# Mutating a minibinder against a bacterial cupredoxin-like protein

A proline stands out at this site, its rigid, nonpolar ring following directly after two acidic residues in a loop. It belongs to our target, a bacterial EfeO-type cupredoxin-like domain-containing protein.

The target sequence: MKSDDLDTQGAQRRALLGRVAVAAAGMIVFGAPWRAGAAQTNAVHIDNFTFSPATLTVKAGETVTWTNRDDEPHTVTSAATPRVFASGALDTDGTYAFTFDKPGTYPYFCAIHPHMTGVIVVK

The starting minibinder, 67 residues long: DKLKKKAKMFKILIPLFDSYDEFVDFIVKAPRQLKYFIKVYYYVKKNGSKEYEEFKKIFDLIMKKLQ

Predicted complex (target, then binder):
Amino acid sequence: MKSDDLDTQGAQRRALLGRVAVAAAGMIVFGAPWRAGAAQTNAVHIDNFTFSPATLTVKAGETVTWTNRDDEPHTVTSAATPRVFASGALDTDGTYAFTFDKPGTYPYFCAIHPHMTGVIVVK
Amino acid sequence: DKLKKKAKMFKILIPLFDSYDEFVDFIVKAPRQLKYFIKVYYYVKKNGSKEYEEFKKIFDLIMKKLQ
């Protein structure tokens, strides 16, 4: 299983809202009382030009999900060079998920609003 | 000025896409941002802003996509 990456990168950027819409519908379903408690772990909300929580600690192998609650579009962009992750543009209610396999400290920012910063700490 | 700030936001946002067609695919599915882009286009057109030529190309692509 190799090299689906060339088509996948372009398609991921263009399909972000389409695939996010499917994931957002799934998250609406997860708002049901029986599942809400489990769905809140490893979540970052983007609201009022702020990533909350600003620092989130997860274990290696865990997935973090960002949800944009602002009217403004935002991005989740790794501050590392080369970039470790990049969401592309997330409009309101858009979501992005990334799985962190290696322990480390992963700063990130919004490429549209660079003063908006956050950190994922992976143990 | 809200429209001037939005024009600056779009100027930063557009290059994050691999092409104008990919930005158009995004914005036609983002009704709030689409409305703002159209308002911003007429704002930069009216004021002769340097963004006008780029935003006109994108506006024409949006209108073609929405046919």

That proline is Pro73. The site's loops also hold acidic Asp71, Glu72 and Asp91, nonpolar Ala89, Ala111, Ile112 and Pro114, and polar Thr75, Thr92 and His113. None of these binders has been made or assayed, so all structures and outcomes are predictions.

Each mutant is built from, and compared with, the working design, meaning the best binder so far. All mutations are in the binder. We begin with the starting design, which has no reliable pose on the target.

Mutant 1. M9L trades a flexible methionine for leucine in helix 1, and R32F replaces a positive charge with an aromatic ring in helix 3. Neither old residue has a known partner. The mutant scores below the working design. It also lacks a dependable pose, so contacts cannot explain the drop.

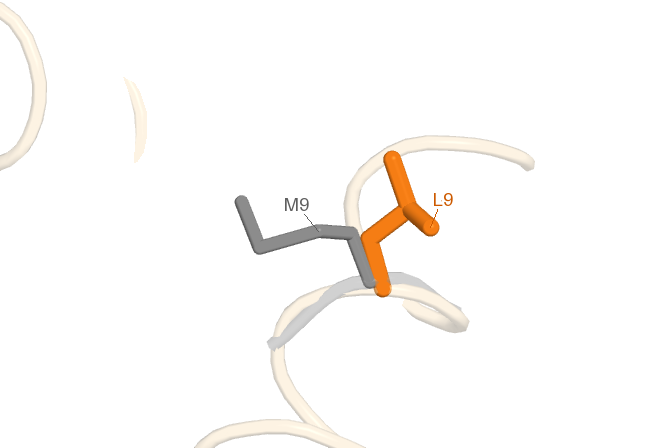
M9L, with the old side chain gray and the new one orange; target residues, blue in these close-ups, are too distant to appear here. Dashes in these pictures mark polar contacts in a single prediction; the text counts only contacts that most of the models share.

Mutant 2. D18E lengthens a loop acid, while E22I, D25V and F26Y strip two acids from helix 2 and add a hydroxyl, all at positions without established contacts. The set is predicted to be harmful. The binder's placement stays uncertain, and no single mutation can be blamed.

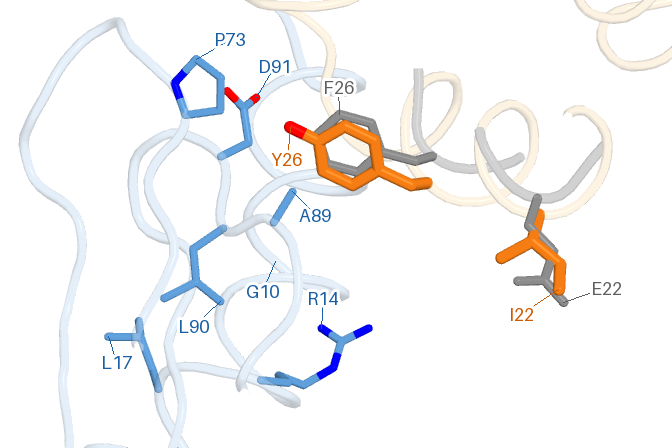
F26Y and E22I, shown with target residues including Pro73, Ala89, Leu90 and Asp91.

Mutant 3. K2E reverses a charge in the opening loop, and M9Y, I12E and I14L remodel helix 1, whose contacts are undefined. The result is a predicted loss, again with no settled pose. Extra negative charge may suit an acidic site poorly, but that is only a guess.

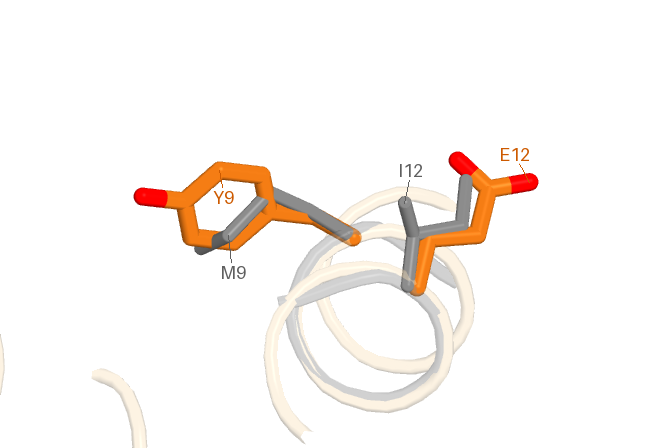
M9Y and I12E, with no target residue near enough to draw.

Mutant 4. L16V shortens a side chain in helix 1, and F17D puts an acid in the following loop. What the old pair touches is unknown. This binder is predicted to bind worse. It gives up nonpolar surface, which might matter, though there is no trustworthy pose to check that against.

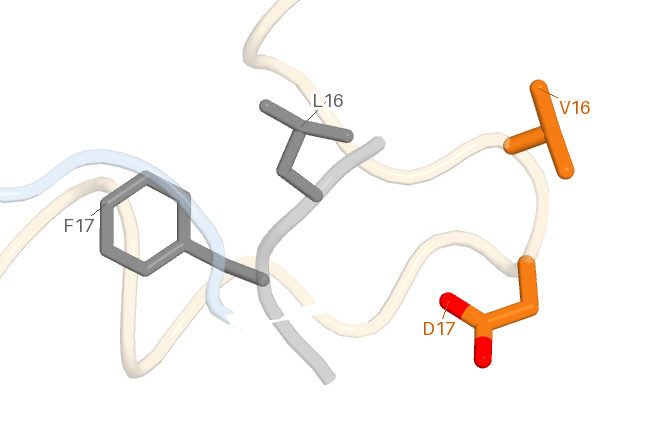
L16V and F17D, without any target residue in range.

Mutant 5. I12T makes a helix 1 position smaller and more polar, and R32L removes a charge from helix 3. Neither original has assignable contacts. The pair is predicted to be harmless, scoring about level with the working design, and is not kept. A pose does emerge, with Thr12 against the target's Ile112 and Leu32 against its Asp71. Having contacts to describe does not by itself make a design better.

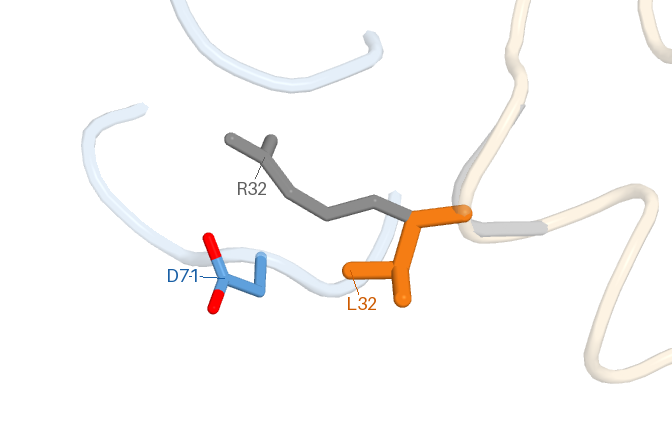
R32L beside the target's Asp71.

Mutant 6. M9S and L16I in helix 1 join F26Y in helix 2 and R32L in helix 3, still on the unplaced starting design. Together they score below it. No clear pose forms, so Leu32 does not guarantee one.

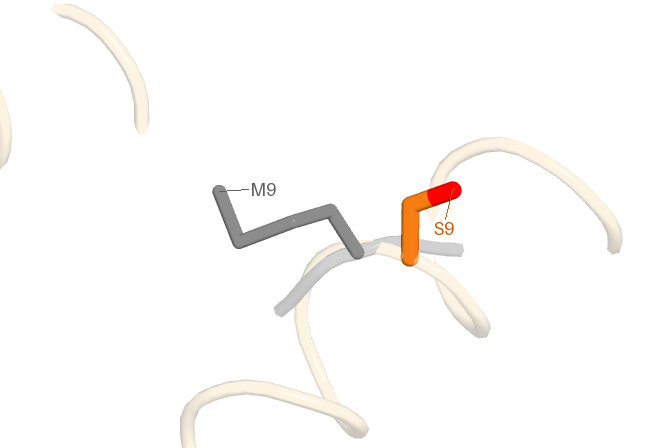
M9S, with no target residue close enough to show.

Mutant 7. D25L in helix 2 and Q33L in helix 3 replace two polar residues, partners unknown, with leucine. The change is predicted to be harmful, and the docking remains unresolved. Leucine's side chain cannot form hydrogen bonds, a possible handicap at a site so rich in carboxylates.

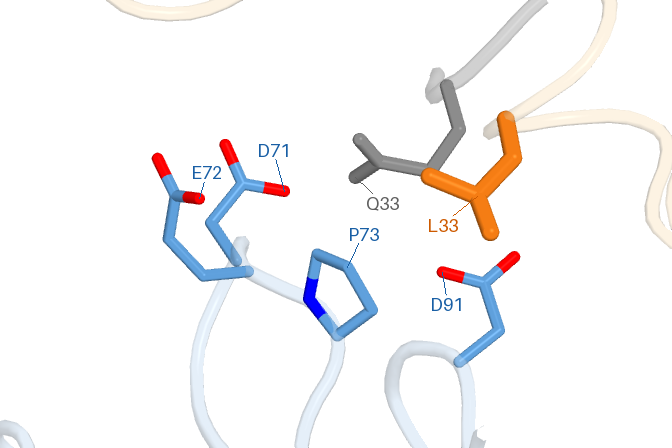
Q33L with the target's Asp71, Glu72, Pro73 and Asp91.

Mutant 8. A30K and S49Y enlarge two small loop residues that have no defined contacts. A predicted loss follows. With the pose still in doubt the cause is unclear, but an added positive charge is not enough in this combination.

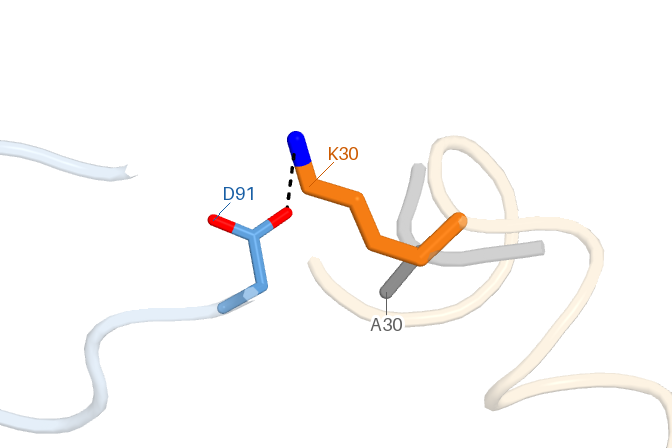
A30K near the target's Asp91.

Mutant 9. I12K in helix 1 and Y36R in helix 3 put long, positive side chains in place of uncharged ones with no established partners. The mutant is predicted to bind far better and becomes the working design. Arg36 forms a salt bridge with the target's Asp71 and a hydrogen bond to its backbone, while Lys12 rests against the target's Ile112, presumably through its hydrocarbon stem. Arginine's double grip plausibly fixes the binder's orientation, although the two mutations share the credit.

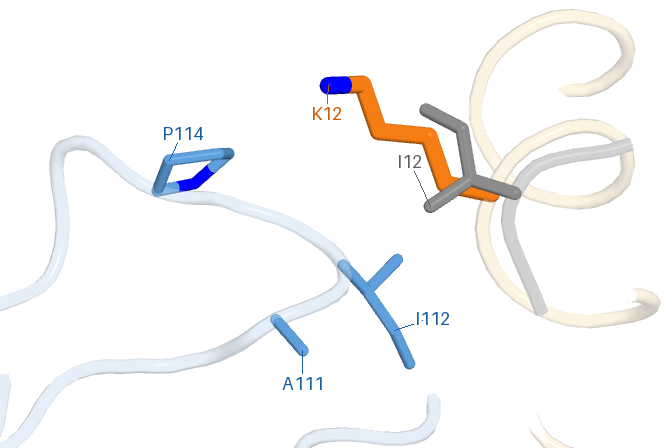
I12K with the target's Ala111, Ile112 and Pro114.

Mutant 10. A30S adds a hydroxyl to a loop alanine that only grazes the target's Asp91, and K57E reverses a helix 4 charge with no lasting target contact. The modelled interface improves, and both mutations are carried forward. Ser30 now hydrogen bonds to Asp91, while Glu57 stays out of contact. The binder's Phe26 also settles onto the target's Pro73, and its Arg32 onto Asp71. A small donor reaching a nearby carboxylate is the likelier cause, though it is not tested alone.

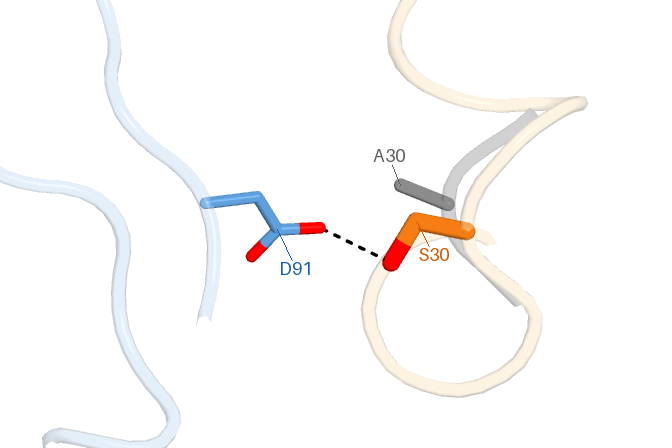
A30S next to the target's Asp91.

Mutant 11. P15L in helix 1 and V40A in helix 3 change residues that make no regular contact with the target. The modelled interface deteriorates. Neither new residue engages the target, but other contacts shift. The binder's Lys6 no longer packs against Glu72, Phe26 leaves Pro73, and Arg36 loses its hydrogen bond to the Asp71 backbone while gaining a salt bridge to Glu72. Altered packing within the binder may be moving its helices.

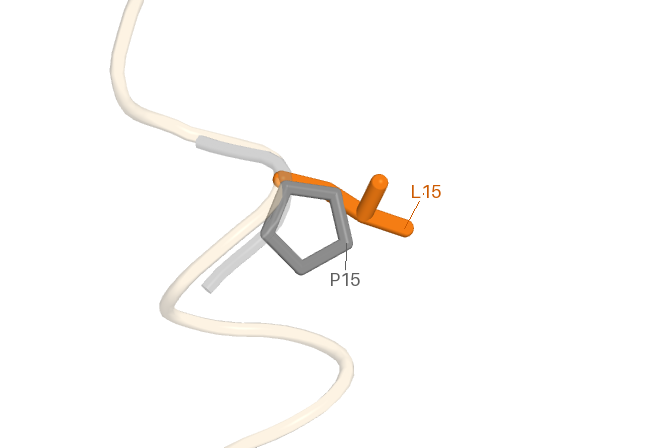
P15L, with no target residue within drawing distance.

Mutant 12. P15L returns alongside K5D in helix 1, K46E in helix 3 and L61I in helix 4. None of the old residues steadily touches the target. The combination is predicted to be helpful, and all four enter the working design. The replacements make no steady contacts either, but the binder's Leu16 now reaches the target's Ala89. Removing a proline could regularize helix 1, yet P15L also appears in the predicted loss of mutant 11, so the accompanying mutations evidently matter.

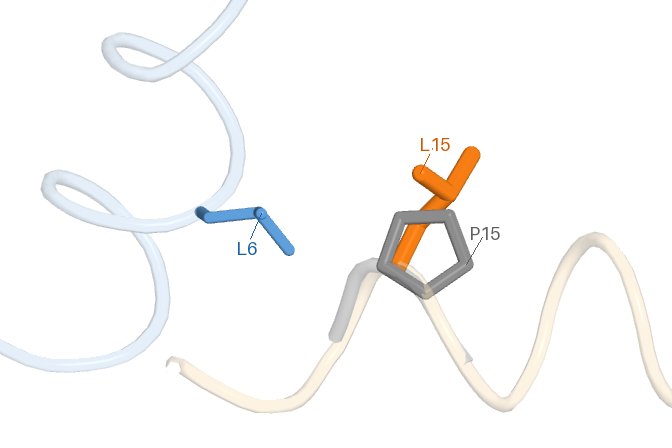
P15L with the target's Leu6.

Mutant 13. K6R, L15F, F26E and S30N arrive together. Lys6 makes a salt bridge with the target's Glu72, Leu15 has no steady partner, Phe26 lies across Pro73, Ala89 and Asp91, and Ser30 bonds to Asp91. The mutant scores far below the working design and loses its defined pose. F26E is a natural suspect, since it swaps a broad ring for a negative charge beside Asp91, but the other three may contribute.

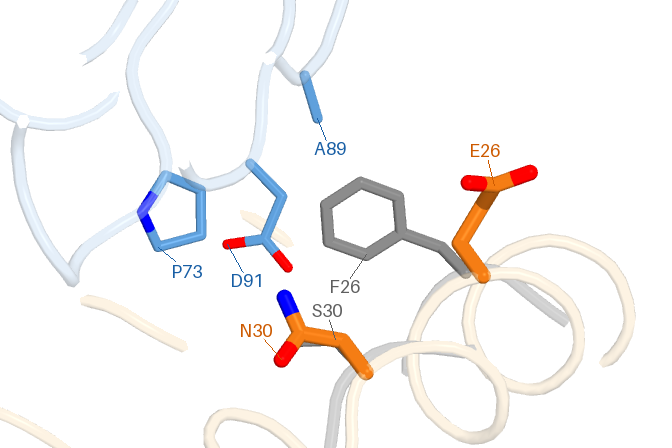
F26E and S30N, overlaid on the earlier design's pose with the target's Pro73, Ala89 and Asp91.

Mutant 14. L16R replaces the leucine touching the target's Ala89 and Ile112. R32Q replaces the arginine that leans on its Asp71 and hydrogen bonds to Thr92. The predicted loss is large, and the binder can no longer be placed reliably. A bulky charge probably fits that nonpolar patch badly, and the shorter, neutral glutamine may fail to reproduce Arg32's contacts.

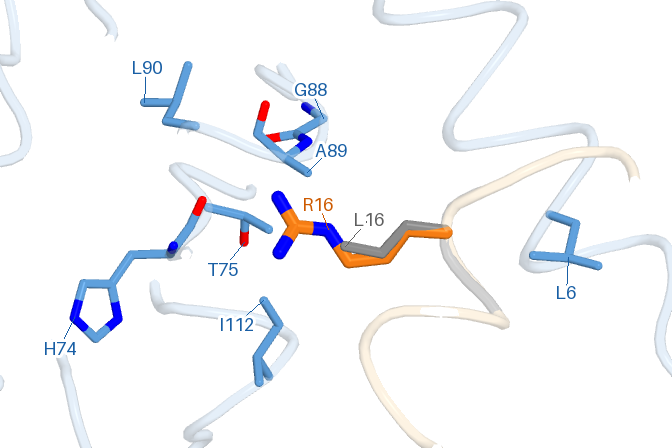
L16R, overlaid on the earlier design's pose among target residues including Thr75, Ala89, Leu90 and Ile112.

Mutant 15. K12L, S30K and R36D alter the residues meeting the target's Ile112, Asp91 and Asp71, respectively, while K50E changes a loop lysine with no steady partner. This binder is predicted to bind far worse, and no convincing pose survives. Asp36 would set an acid opposite Asp71 where a salt bridge used to be, and Lys30 may be too long for serine's spot. Their separate effects are unknown.

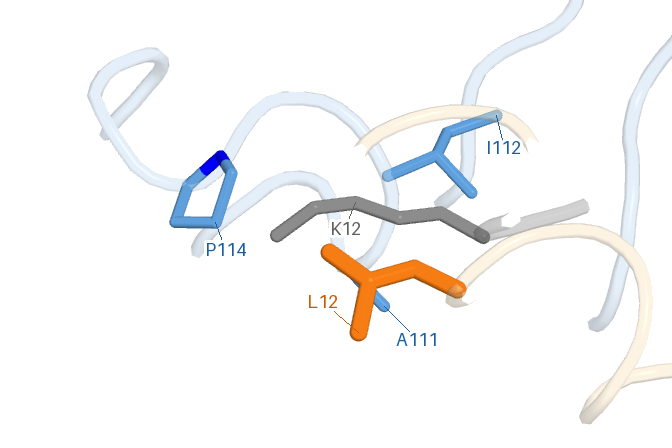
K12L with the target's Ala111, Ile112 and Pro114.

Mutant 16. K6Y and L13I both fall in helix 1, where Lys6 pairs with the target's Glu72 and Leu13 nestles against Pro73 and Ile112. The modelled interface deteriorates. Ile13 keeps both partners, whereas Tyr6 only brushes Glu72. The missing salt bridge is the simplest explanation, though isoleucine's weaker preference for helices could add to it.

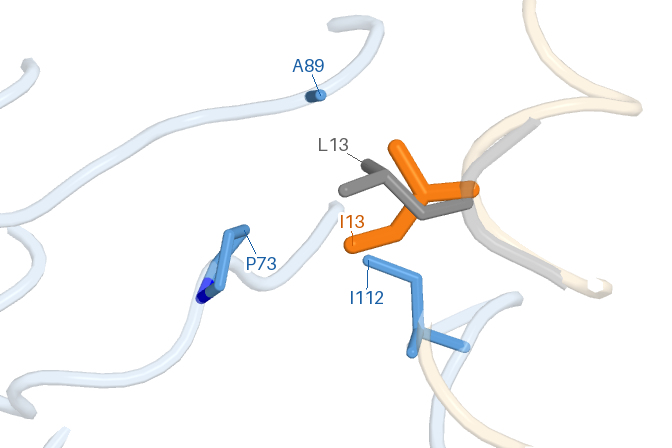
L13I with the target's Pro73, Ala89 and Ile112.

Mutant 17. K12M removes the charge from the helix 1 residue lying against the target's Ile112, and F17W enlarges the loop ring that touches its Ala89. The outcome is a large predicted loss. Met12 and Trp17 keep those same partners, so the contacts do not explain it. Tryptophan's bulk or the loss of lysine's charge might be responsible.

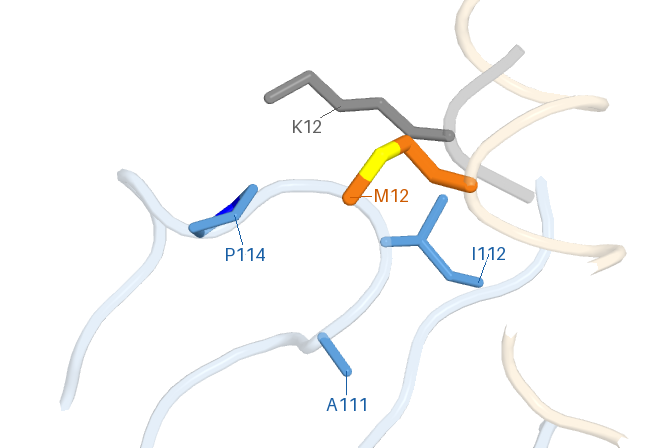
K12M with the target's Ala111, Ile112 and Pro114.

The best design overall is mutant 12, which carries K5D, I12K, P15L, A30S, Y36R, K46E, K57E and L61I. It is predicted to bind far better than the start, with a confidently modelled interface.

Its sequence: DKLKDKAKMFKKLILLFDSYDEFVDFIVKSPRQLKRFIKVYYYVKENGSKEYEEFKEIFDIIMKKLQ

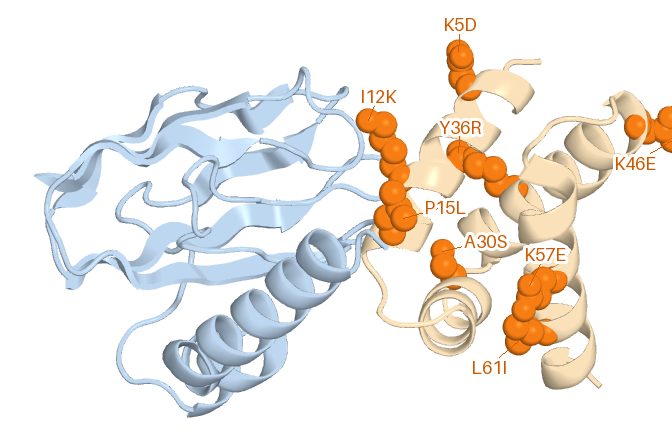
The whole final complex, with the target pale blue, the binder pale orange and side chains that differ from the start as orange spheres.

Against this target, the predictions favor nonpolar cover for Pro73, Ala89 and Ile112. The binder's Met9, Leu13 and Phe26 gather around Pro73, while Leu16, Phe17 and Phe26 meet Ala89, and Lys12, Leu13 and Leu16 meet Ile112. Aliphatic side chains at 9, 13 and 16, phenylalanines at 17 and 26, and lysine at 12 make up the best combination tried.

The models also favor a well-placed partner for each of the site's acids. That means lysine at binder position 6 for Glu72, arginine at 36 for Asp71, and a small hydrogen-bond donor, serine, at 30 for Asp91. The binder's Gln33 links the Asp71 backbone to Asp91 while touching Pro73, and its long Arg32 spans Asp71 and Thr92.

The predictions argue against acids at binder positions 26 and 36, arginine at 16, tyrosine at 6, and methionine at 12 paired with tryptophan at 17. Each warning comes from a mutant with several changes, so none is proven alone. Taken together, they favor keeping the nonpolar patch covered and placing positive or hydrogen-bonding groups where they can reach the target's acids.